# Side-chain swaps in a minibinder against mycothiol acetyltransferase

The target was a bacterial mycothiol acetyltransferase. Its binding site consisted mostly of β-strands and neighbouring loops, with a helix at one edge. All structures and binding changes described here came from computational prediction, not from experiment.

Target sequence: MATTRTATSADLRFMVHVLCLAVGGPSGPLSVQECHDDPVLAHYLDLWTPSQIGLICSAEGRPVGACWLTLRPAEDPGLGYVAPGIPELIIGIAPDAREQGHGSFLLASTLQAADAAGVRSVSLAVDAEDLRTAALFQNAGFTAVGHNGDRTIMLRVA

Starting binder, 83 residues: QLFPRMFFRLLPELVDKLAEIAAKFQKLEKKYAGDPEKLEELEKEKMKELFELFKENRKLRKERGLGDEEDEEIEKEQKKMMQ

Here is the predicted structure of the unmutated complex.
Amino acid sequence: MATTRTATSADLRFMVHVLCLAVGGPSGPLSVQECHDDPVLAHYLDLWTPSQIGLICSAEGRPVGACWLTLRPAEDPGLGYVAPGIPELIIGIAPDAREQGHGSFLLASTLQAADAAGVRSVSLAVDAEDLRTAALFQNAGFTAVGHNGDRTIMLRVA
Amino acid sequence: QLFPRMFFRLLPELVDKLAEIAAKFQKLEKKYAGDPEKLEELEKEKMKELFELFKENRKLRKERGLGDEEDEEIEKEQKKMMQ
Repeated sequence: MATTRTATSADLRFMVHVLCLAVGGPSGPLSVQECHDDPVLAHYLDLWTPSQIGLICSAEGRPVGACWLTLRPAEDPGLGYVAPGIPELIIGIAPDAREQGHGSFLLASTLQAADAAGVRSVSLAVDAEDLRTAALFQNAGFTAVGHNGDRTIMLRVA
Repeated sequence: QLFPRMFFRLLPELVDKLAEIAAKFQKLEKKYAGDPEKLEELEKEKMKELFELFKENRKLRKERGLGDEEDEEIEKEQKKMMQ
């Protein structure tokens, strides 16, 4: 049984771990130091505040994932940047909690919160070789609109 | 077919057009889920609409003095794909 709750500043340490999972590649998650030292990655959390959309997913009494939106300015784009005013989505599930529907649940819950808050569009980047994750996003209403190196950029319109 | 290679430097006045394309194909992709031939056809149509949008974006960027090396690399790549 999984549940979600609104992320707060108390969750930032966990969310750093999630960020490193989400932006990692075929070699596994990046280290916390690697994510901290790359402003493109670090700013997904440095620019995030609890007033922006963010949810923590818990299962079996513990946090297992997070999903949040960060609005990046044009001069400081993230990996999935599309345009000013379109926030980028980061999502990750702890490896030992995957393949139990938690990612789909967390994504849907986050997008529902974004829709209720009036967010018109959301973008993201997904490893072009990660077909399973891309399908998850497509099922949630994202469509591929471009690429950034080895990543596909997807966009969802509410 | 592969999506157009691009860096997202989309001018504000073209953002609504991108959103319209995305919304259109979100609906079509859902409608034709399970039909691989139709989905492949839709992908080609989406790629055409995206190419025209980004071609227009590069043209406007150049007219406004915003063009750079990356814009020119994308243009060369698109001409190569059209051959």

In the starting model, the binder's first helix rested F3 against target A144 and G146, and F8 against target Y81. Its second helix laid V15, L18, A22 and A23 along target A83, V145, L155 and V157, while Q26 hydrogen-bonded to the backbone of target G141 and V157, and E29 to target Q138 and T143. From the third helix, K46 bonded to target T143 and A144, and L50 touched target V145.

Every swap was made in the binder, and each mutant was compared with the running best, initially the starting design.

## M6S, A22F and Q26W

With M6S, A22F and Q26W, predicted affinity decreased sharply. The mutant could not be placed reliably on the target, so its contacts were unknown. Binder A22 had sat against target L155, and Q26 had bonded to the target backbone. Large aromatic rings may have crowded either spot, whereas M6 had made no lasting contact. The starting design was kept.

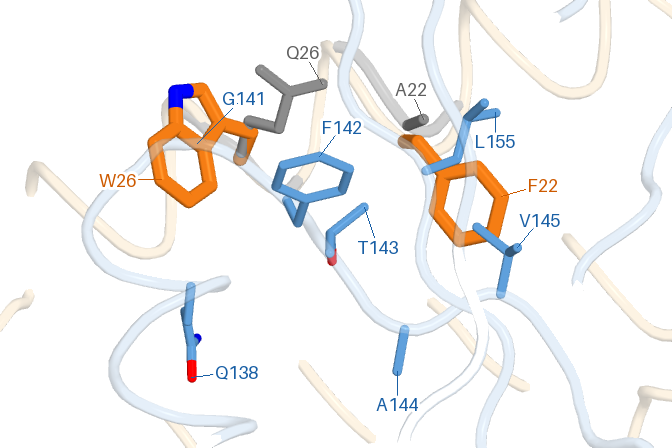
Q26W and A22F, overlaid on the earlier pose near target G141, T143 and L155, with old side chains gray, new ones orange and target residues blue. Only one of the repeated predictions is pictured each time, with dashes for its possible hydrogen bonds; a bond that most other predictions lack is treated as absent in the text.

## P4N, L18F and F25H

The mutant carrying P4N, L18F and F25H was predicted to bind far more weakly and was dropped. No dependable pose emerged. Binder P4 and F25 had only grazed the target, but L18 had nestled against target V145 and L155. A rigid ring may have fitted poorly there, although the other swaps could have contributed.

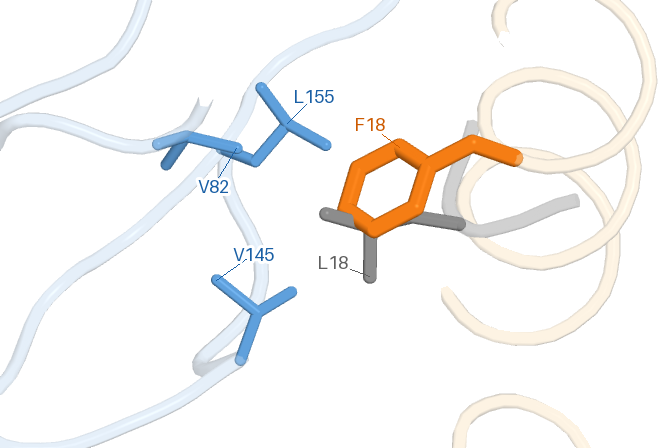
L18F beside target V82, V145 and L155.

## Q26L, E29M and L50Y

Together, Q26L, E29M and L50Y were predicted to impair binding severely, leaving the running best unchanged. The binding mode was uncertain. Leucine and methionine could not supply the hydrogen bonds of binder Q26 and E29, and tyrosine added bulk where L50 had met target V145. Any of these might have been costly.

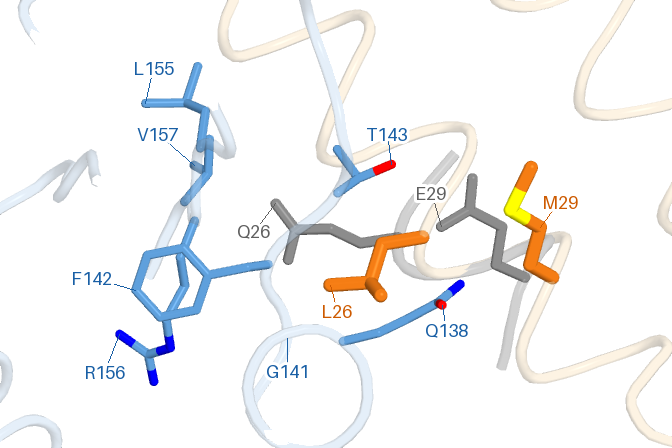
Q26L and E29M, overlaid on the earlier pose near target Q138, G141, T143 and V157.

## F3L, M6F and F8A

F3L, M6F and F8A left predicted affinity essentially unchanged, and were not retained. Binder L3 touched target H147 and N148 instead of A144 and G146, and F6 stayed out of steady contact. A8 only brushed target A74 and Y81, but binder F7 now lay against Y81, perhaps compensating for the missing ring.

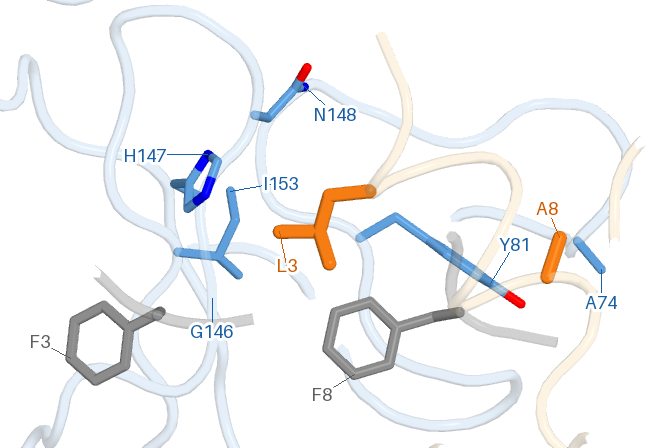
F3L and F8A near target Y81, H147 and N148, with the old binder overlaid on the new pose.

## M6G, F8Q and A19E

The modelled interaction got stronger with M6G, F8Q and A19E, and this mutant became the running best. Binder A19 had scarcely reached target V157; the longer, negatively charged E19 lay against it, formed a salt bridge with target R120 and hydrogen-bonded to target S121. Binder Q8 still touched target Y81, reached P77 and bonded to the backbone of A74. Binder F7 also met Y81, while G6 had no steady partner.

The added polar interactions plausibly outweighed binder Q26's lost bond to target G141 and contact with T143, but no single swap could be credited.

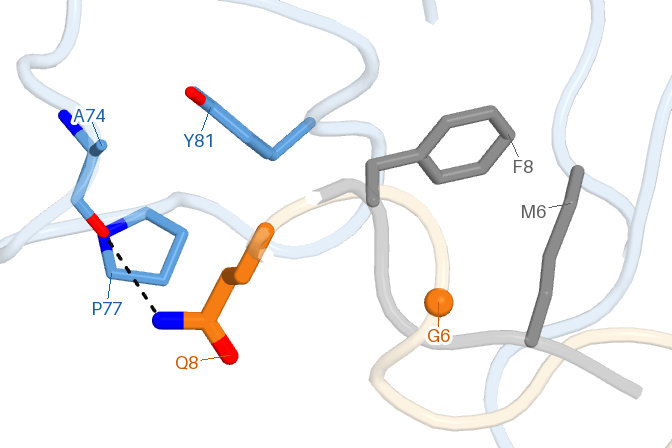
F8Q and M6G with target A74, P77 and Y81, the old binder overlaid on the new pose.

## I21L, Q26H and E29R

Predicted binding was about the same after I21L, Q26H and E29R, so the running best stood. Binder position 21 remained off the interface. H26 still touched target G141 but lacked the backbone bond to V157, and R29 bonded to target Q138 but not T143. New contacts from binder L18 to target V145, and from the binder's A22 backbone to T143, may have offset these and other losses.

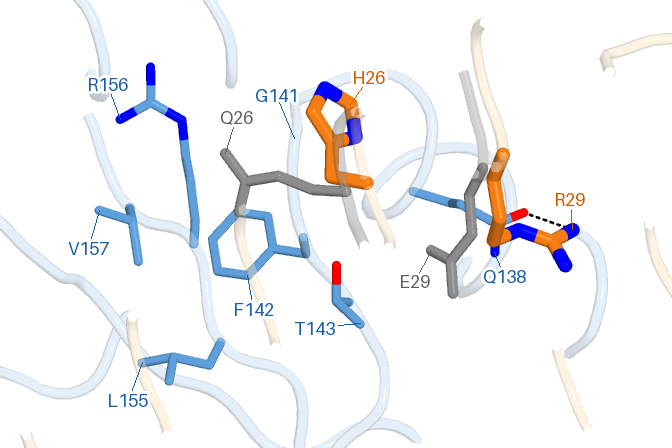
Q26H and E29R near target Q138, G141, T143 and V157.

## E19F, F25V and L50M

Introducing E19F, F25V and L50M made the modelled interaction weaker, and the mutant was set aside. Binder F19 lay against target I86, S121, L155 and V157, giving up the salt bridge to R120 and the hydrogen bond to S121. Binder V25 touched target T143, and M50 kept the contact with V145. The ring may have been a poor substitute at this partly polar spot, though its effect was not isolated.

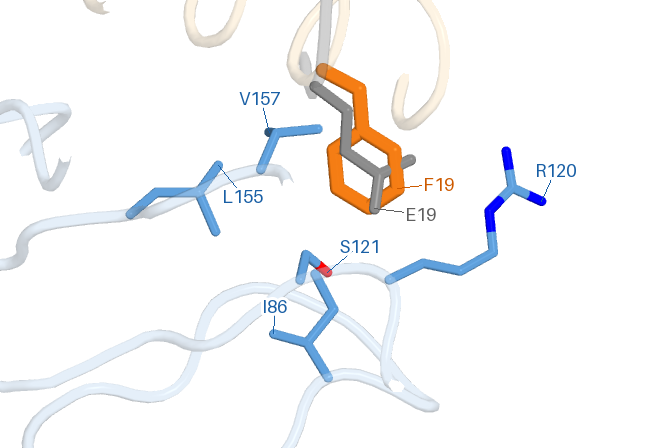
E19F among target I86, R120, S121, L155 and V157.

## Q8L, D16E and E19K

Q8L, D16E and E19K produced no appreciable change in predicted affinity and were not carried forward. Both binder D16 and E19 had formed salt bridges with target R120, and neither replacement did. K19 instead touched target I86 and V157, while L8 traded its predecessor's backbone bond for nonpolar contact with target A74. Fresh contacts from binder F3 and P4 may have compensated. Evidently the salt bridges were dispensable in this combination.

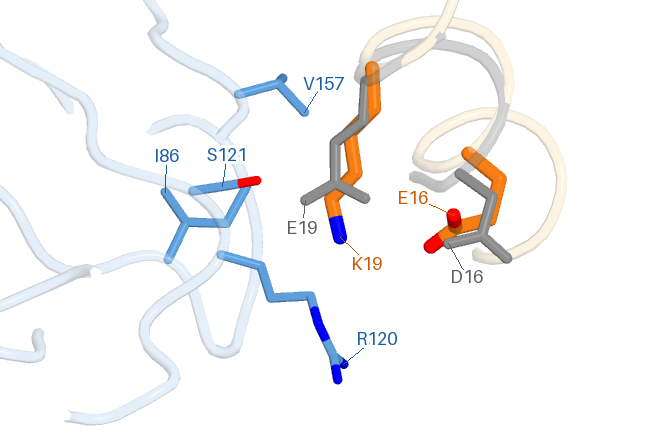
E19K and D16E near target I86, R120, S121 and V157.

## L18Y, Q26L and E29T

Predicted binding was much weaker with L18Y, Q26L and E29T, which were discarded. The model found no trustworthy arrangement of the complex. As with L18F, an aromatic ring replaced the binder leucine beside target L155, suggesting limited room. However, the hydrogen-bonding side chains at binder positions 26 and 29 had changed too.

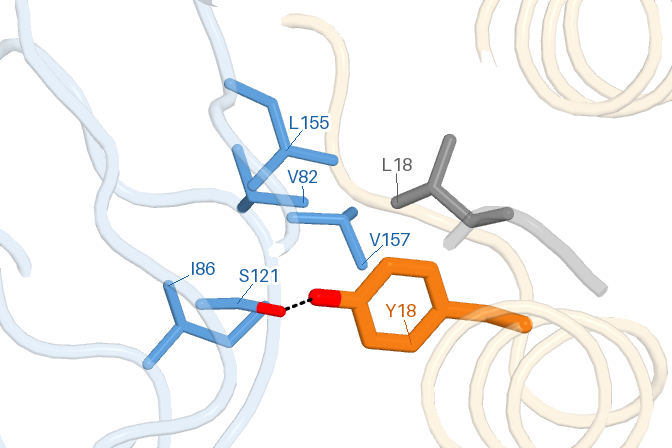
L18Y near target V82, I86 and L155.

## Q1N, G6M and L14E

With Q1N, G6M and L14E, the binder was predicted to bind more tightly, giving a new running best. Binder Q1 had only skimmed target H147 and G149, whereas the shorter N1 hydrogen-bonded to target N148 and the backbone of G149. Nearby, binder F3 gained contact with target G146 and P4 with N148; P12 also met target P84. Binder Q8 lost contact with target Y81, and E29 lost its bond to Q138.

Better anchoring of the binder's N-terminus was a plausible explanation. Neither M6 nor E14 touched the target steadily, but indirect effects remained possible.

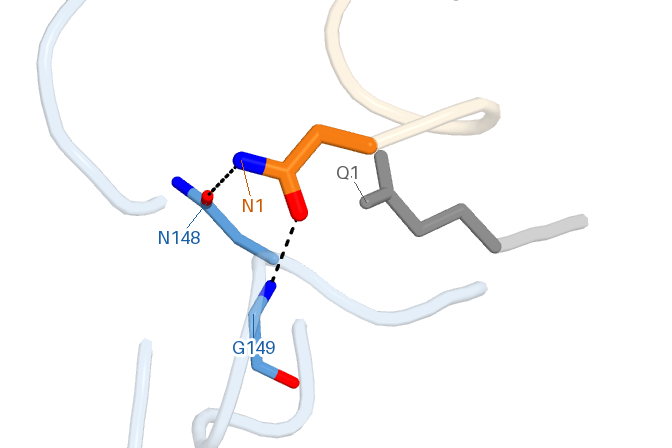
Q1N beside target N148 and G149, with the old binder overlaid on the new pose.

## F3A, Q8L and L50Y

Predicted affinity decreased greatly with F3A, Q8L and L50Y, and the running best was kept. Binder A3 touched target G146 but no longer H147, and N1 lost its bond to target N148. L8 gave up the backbone bond to target A74. Y50 still met target V145, but binder M47 no longer did. Since Q8L had appeared in a neutral mutant, the smaller residue at position 3 and the larger one at 50 were likelier causes.

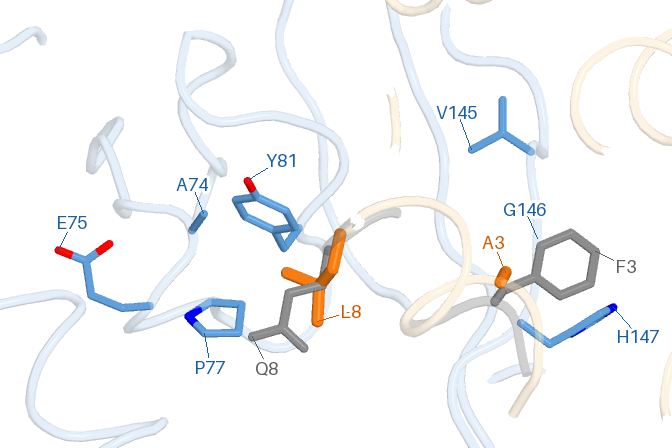
Q8L and F3A near target A74, Y81, G146 and H147.

## F3A, Q8K and Q26H

The combination of F3A, Q8K and Q26H was predicted to impair binding and was not adopted. Binder A3 again fell short of target H147, and K8 touched target Y81 instead of bonding to A74. H26 kept contact only with target G141, losing the backbone bonds to G141 and V157. Histidine had been tolerated earlier, so accumulated losses may have mattered more than this swap alone.

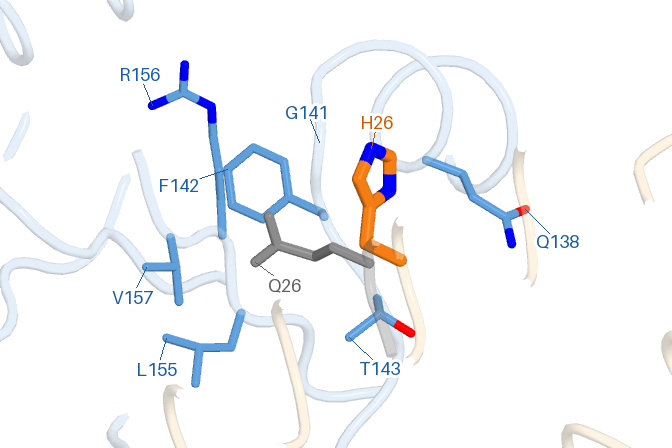
Q26H near target G141, T143, R156 and V157.

## F7A, Q8W and Q26L

After F7A, Q8W and Q26L, the binder was predicted to bind more weakly, so the running best remained. Binder F7 had spanned target Y81, V82, V145 and I153, while A7 reached only Y81 and V82. Binder F3 picked up V82, V145 and I153, apparently filling the gap, but left target H147. W8 and L26 both lost hydrogen bonds to the target backbone, which their side chains did not replace.

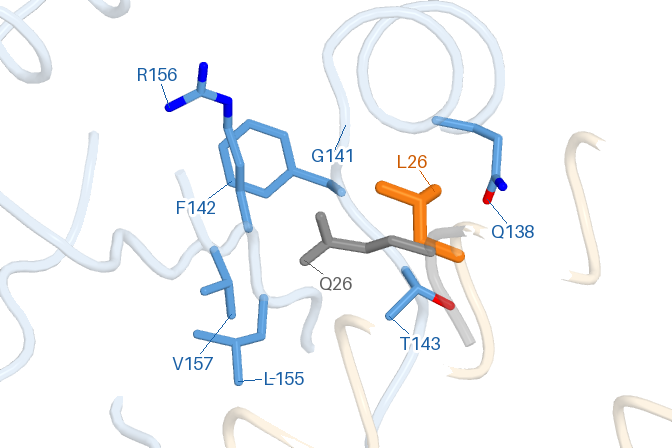
Q26L near target G141, T143, R156 and V157.

## N1S, E19L and E29T

The modelled interaction held roughly steady with N1S, E19L and E29T, and these swaps were not kept. Binder S1 preserved the bond to target G149 but not N148, and T29 lost the bond to target T143. L19 gave up glutamate's polar interactions yet retained its neighbours, target I86, R120, S121 and V157, and added L155. Close nonpolar packing may have substituted for charge pairing.

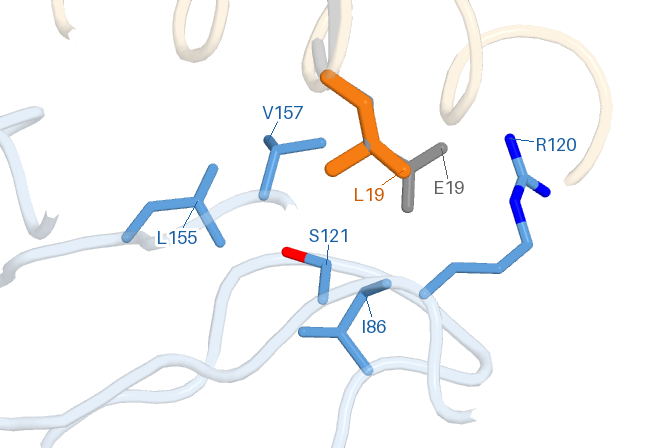
E19L among target I86, R120, S121, L155 and V157.

## Q8F, P12M and M47F

Q8F, P12M and M47F lowered predicted affinity and were passed over. Binder F8 touched target V82 instead of bonding to A74, M12 stayed against target P84, and F47 met target A144 as well as V145. Despite some new contacts along the first helix, binder F3 left target G146 and H147, and N1 lost its bond to N148. The bulkier residues may have nudged that helix out of place.

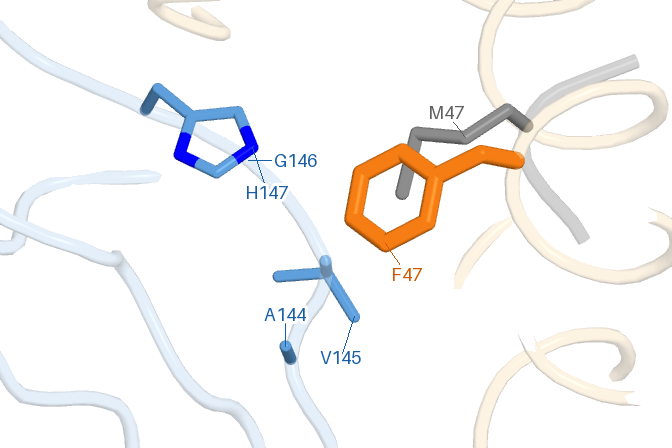
M47F beside target A144, V145, G146 and H147.

## F3P, E19I and Q26H

The modelled interaction got far weaker with F3P, E19I and Q26H, leaving the running best in place. Binder P3 touched target N148 rather than G146 and H147, and N1 lost its bonds to target N148 and G149. Unlike leucine, I19 reached only target I86 and V157, and H26 again lacked glutamine's backbone bonds. Loosening several parts of the interface at once probably explained the size of the drop.

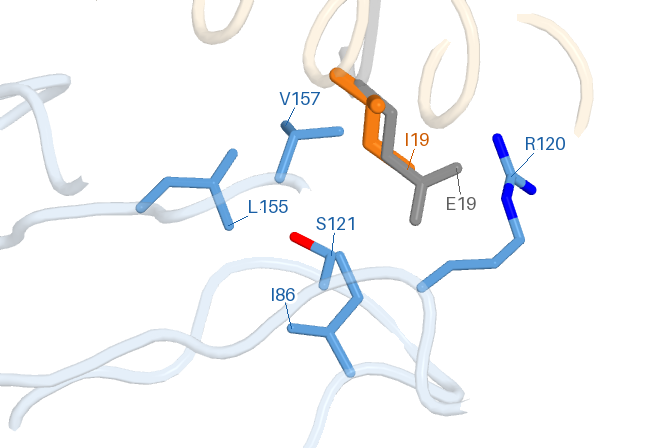
E19I near target I86, R120, S121 and V157.

## F3Q, E19D and L50E

A steep fall in predicted affinity followed F3Q, E19D and L50E, and none was retained. No reliable pose was available to explain it. Glutamine removed binder F3's ring, and glutamate put a charge where L50 had met the hydrophobic target V145. Aspartate kept E19's charge with a shorter reach, possibly packing less well against the target.

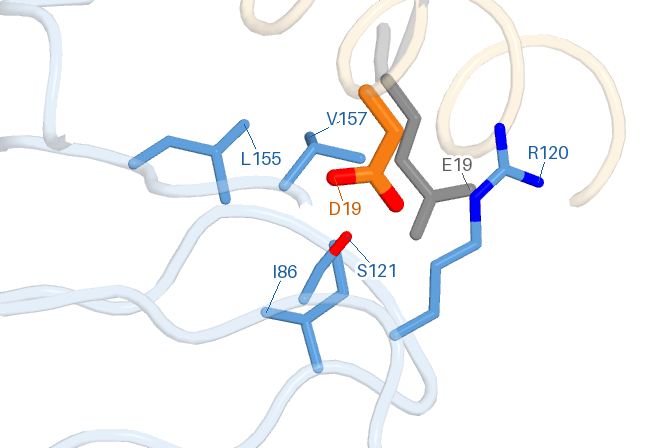
E19D, overlaid on the earlier pose near target I86, R120 and S121.

## F3T, P4T and F7I

F3T, P4T and F7I were predicted to impair binding greatly, and the running best stood. Binder T3 lost target H147, while I7 kept target V82 and V145 but lost Y81 and I153. T4 gained hydrogen bonding to the target's H147 backbone, but binder Q8, P12 and V15 each lost an interaction. The smaller, branched side chains probably could not cover the surface that the phenylalanines had.

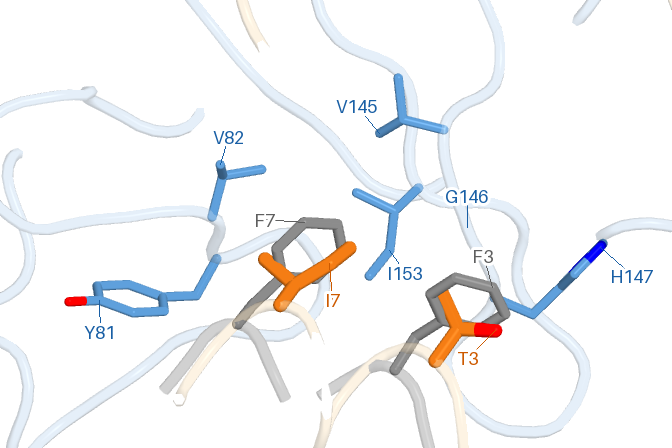
F7I and F3T near target Y81, V82, V145, G146, H147 and I153.

## What this target wants from a binder

The overall best was the mutant made with Q1N, G6M and L14E. Because position 6 had returned to methionine, it differed from the start by Q1N, F8Q, L14E and A19E. Its predicted binding was much stronger than the starting design's, and its interface was modelled with confidence.

Final binder: NLFPRMFQRLLPEEVDKLEEIAAKFQKLEKKYAGDPEKLEELEKEKMKELFELFKENRKLRKERGLGDEEDEEIEKEQKKMMQ

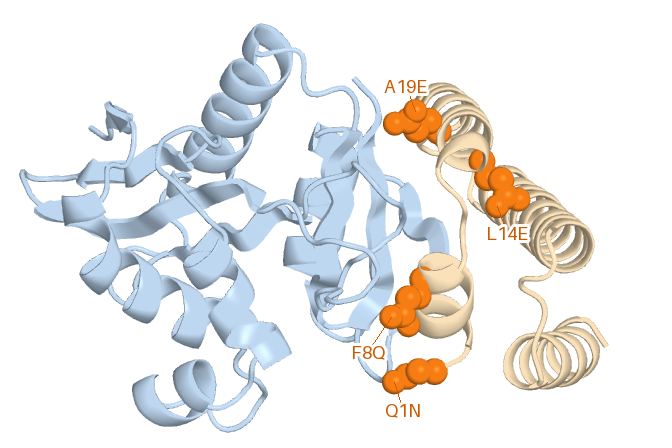
The final complex, with the target pale blue, the binder pale orange and side chains that differ from the start as orange spheres.

The predictions favored large hydrophobic side chains on the first helix: binder F3 against target G146 and H147, and F7 across target Y81, V82, V145 and I153. Leucine was tolerated at position 3, but mutants with small or polar replacements fared poorly. Compact nonpolar residues, binder L18, A22, A23 and L50, lined target L155, V157 and V145.

Around that core, the predictions favored polar side chains able to reach the target backbone: binder N1 to G149, Q8 to A74, and Q26 to G141 and V157, with K46 bonding to target T143 and A144. Binder E19 suited target R120 and S121, although mutants with leucine or lysine there did about as well. Position 29 also tolerated some change.

The predictions argued against aromatic rings at binder positions 18 and 22, leucine or tryptophan at 26, shrinking F7, and replacing L50. Because swaps always came in groups, these preferences remained inferences about individual positions.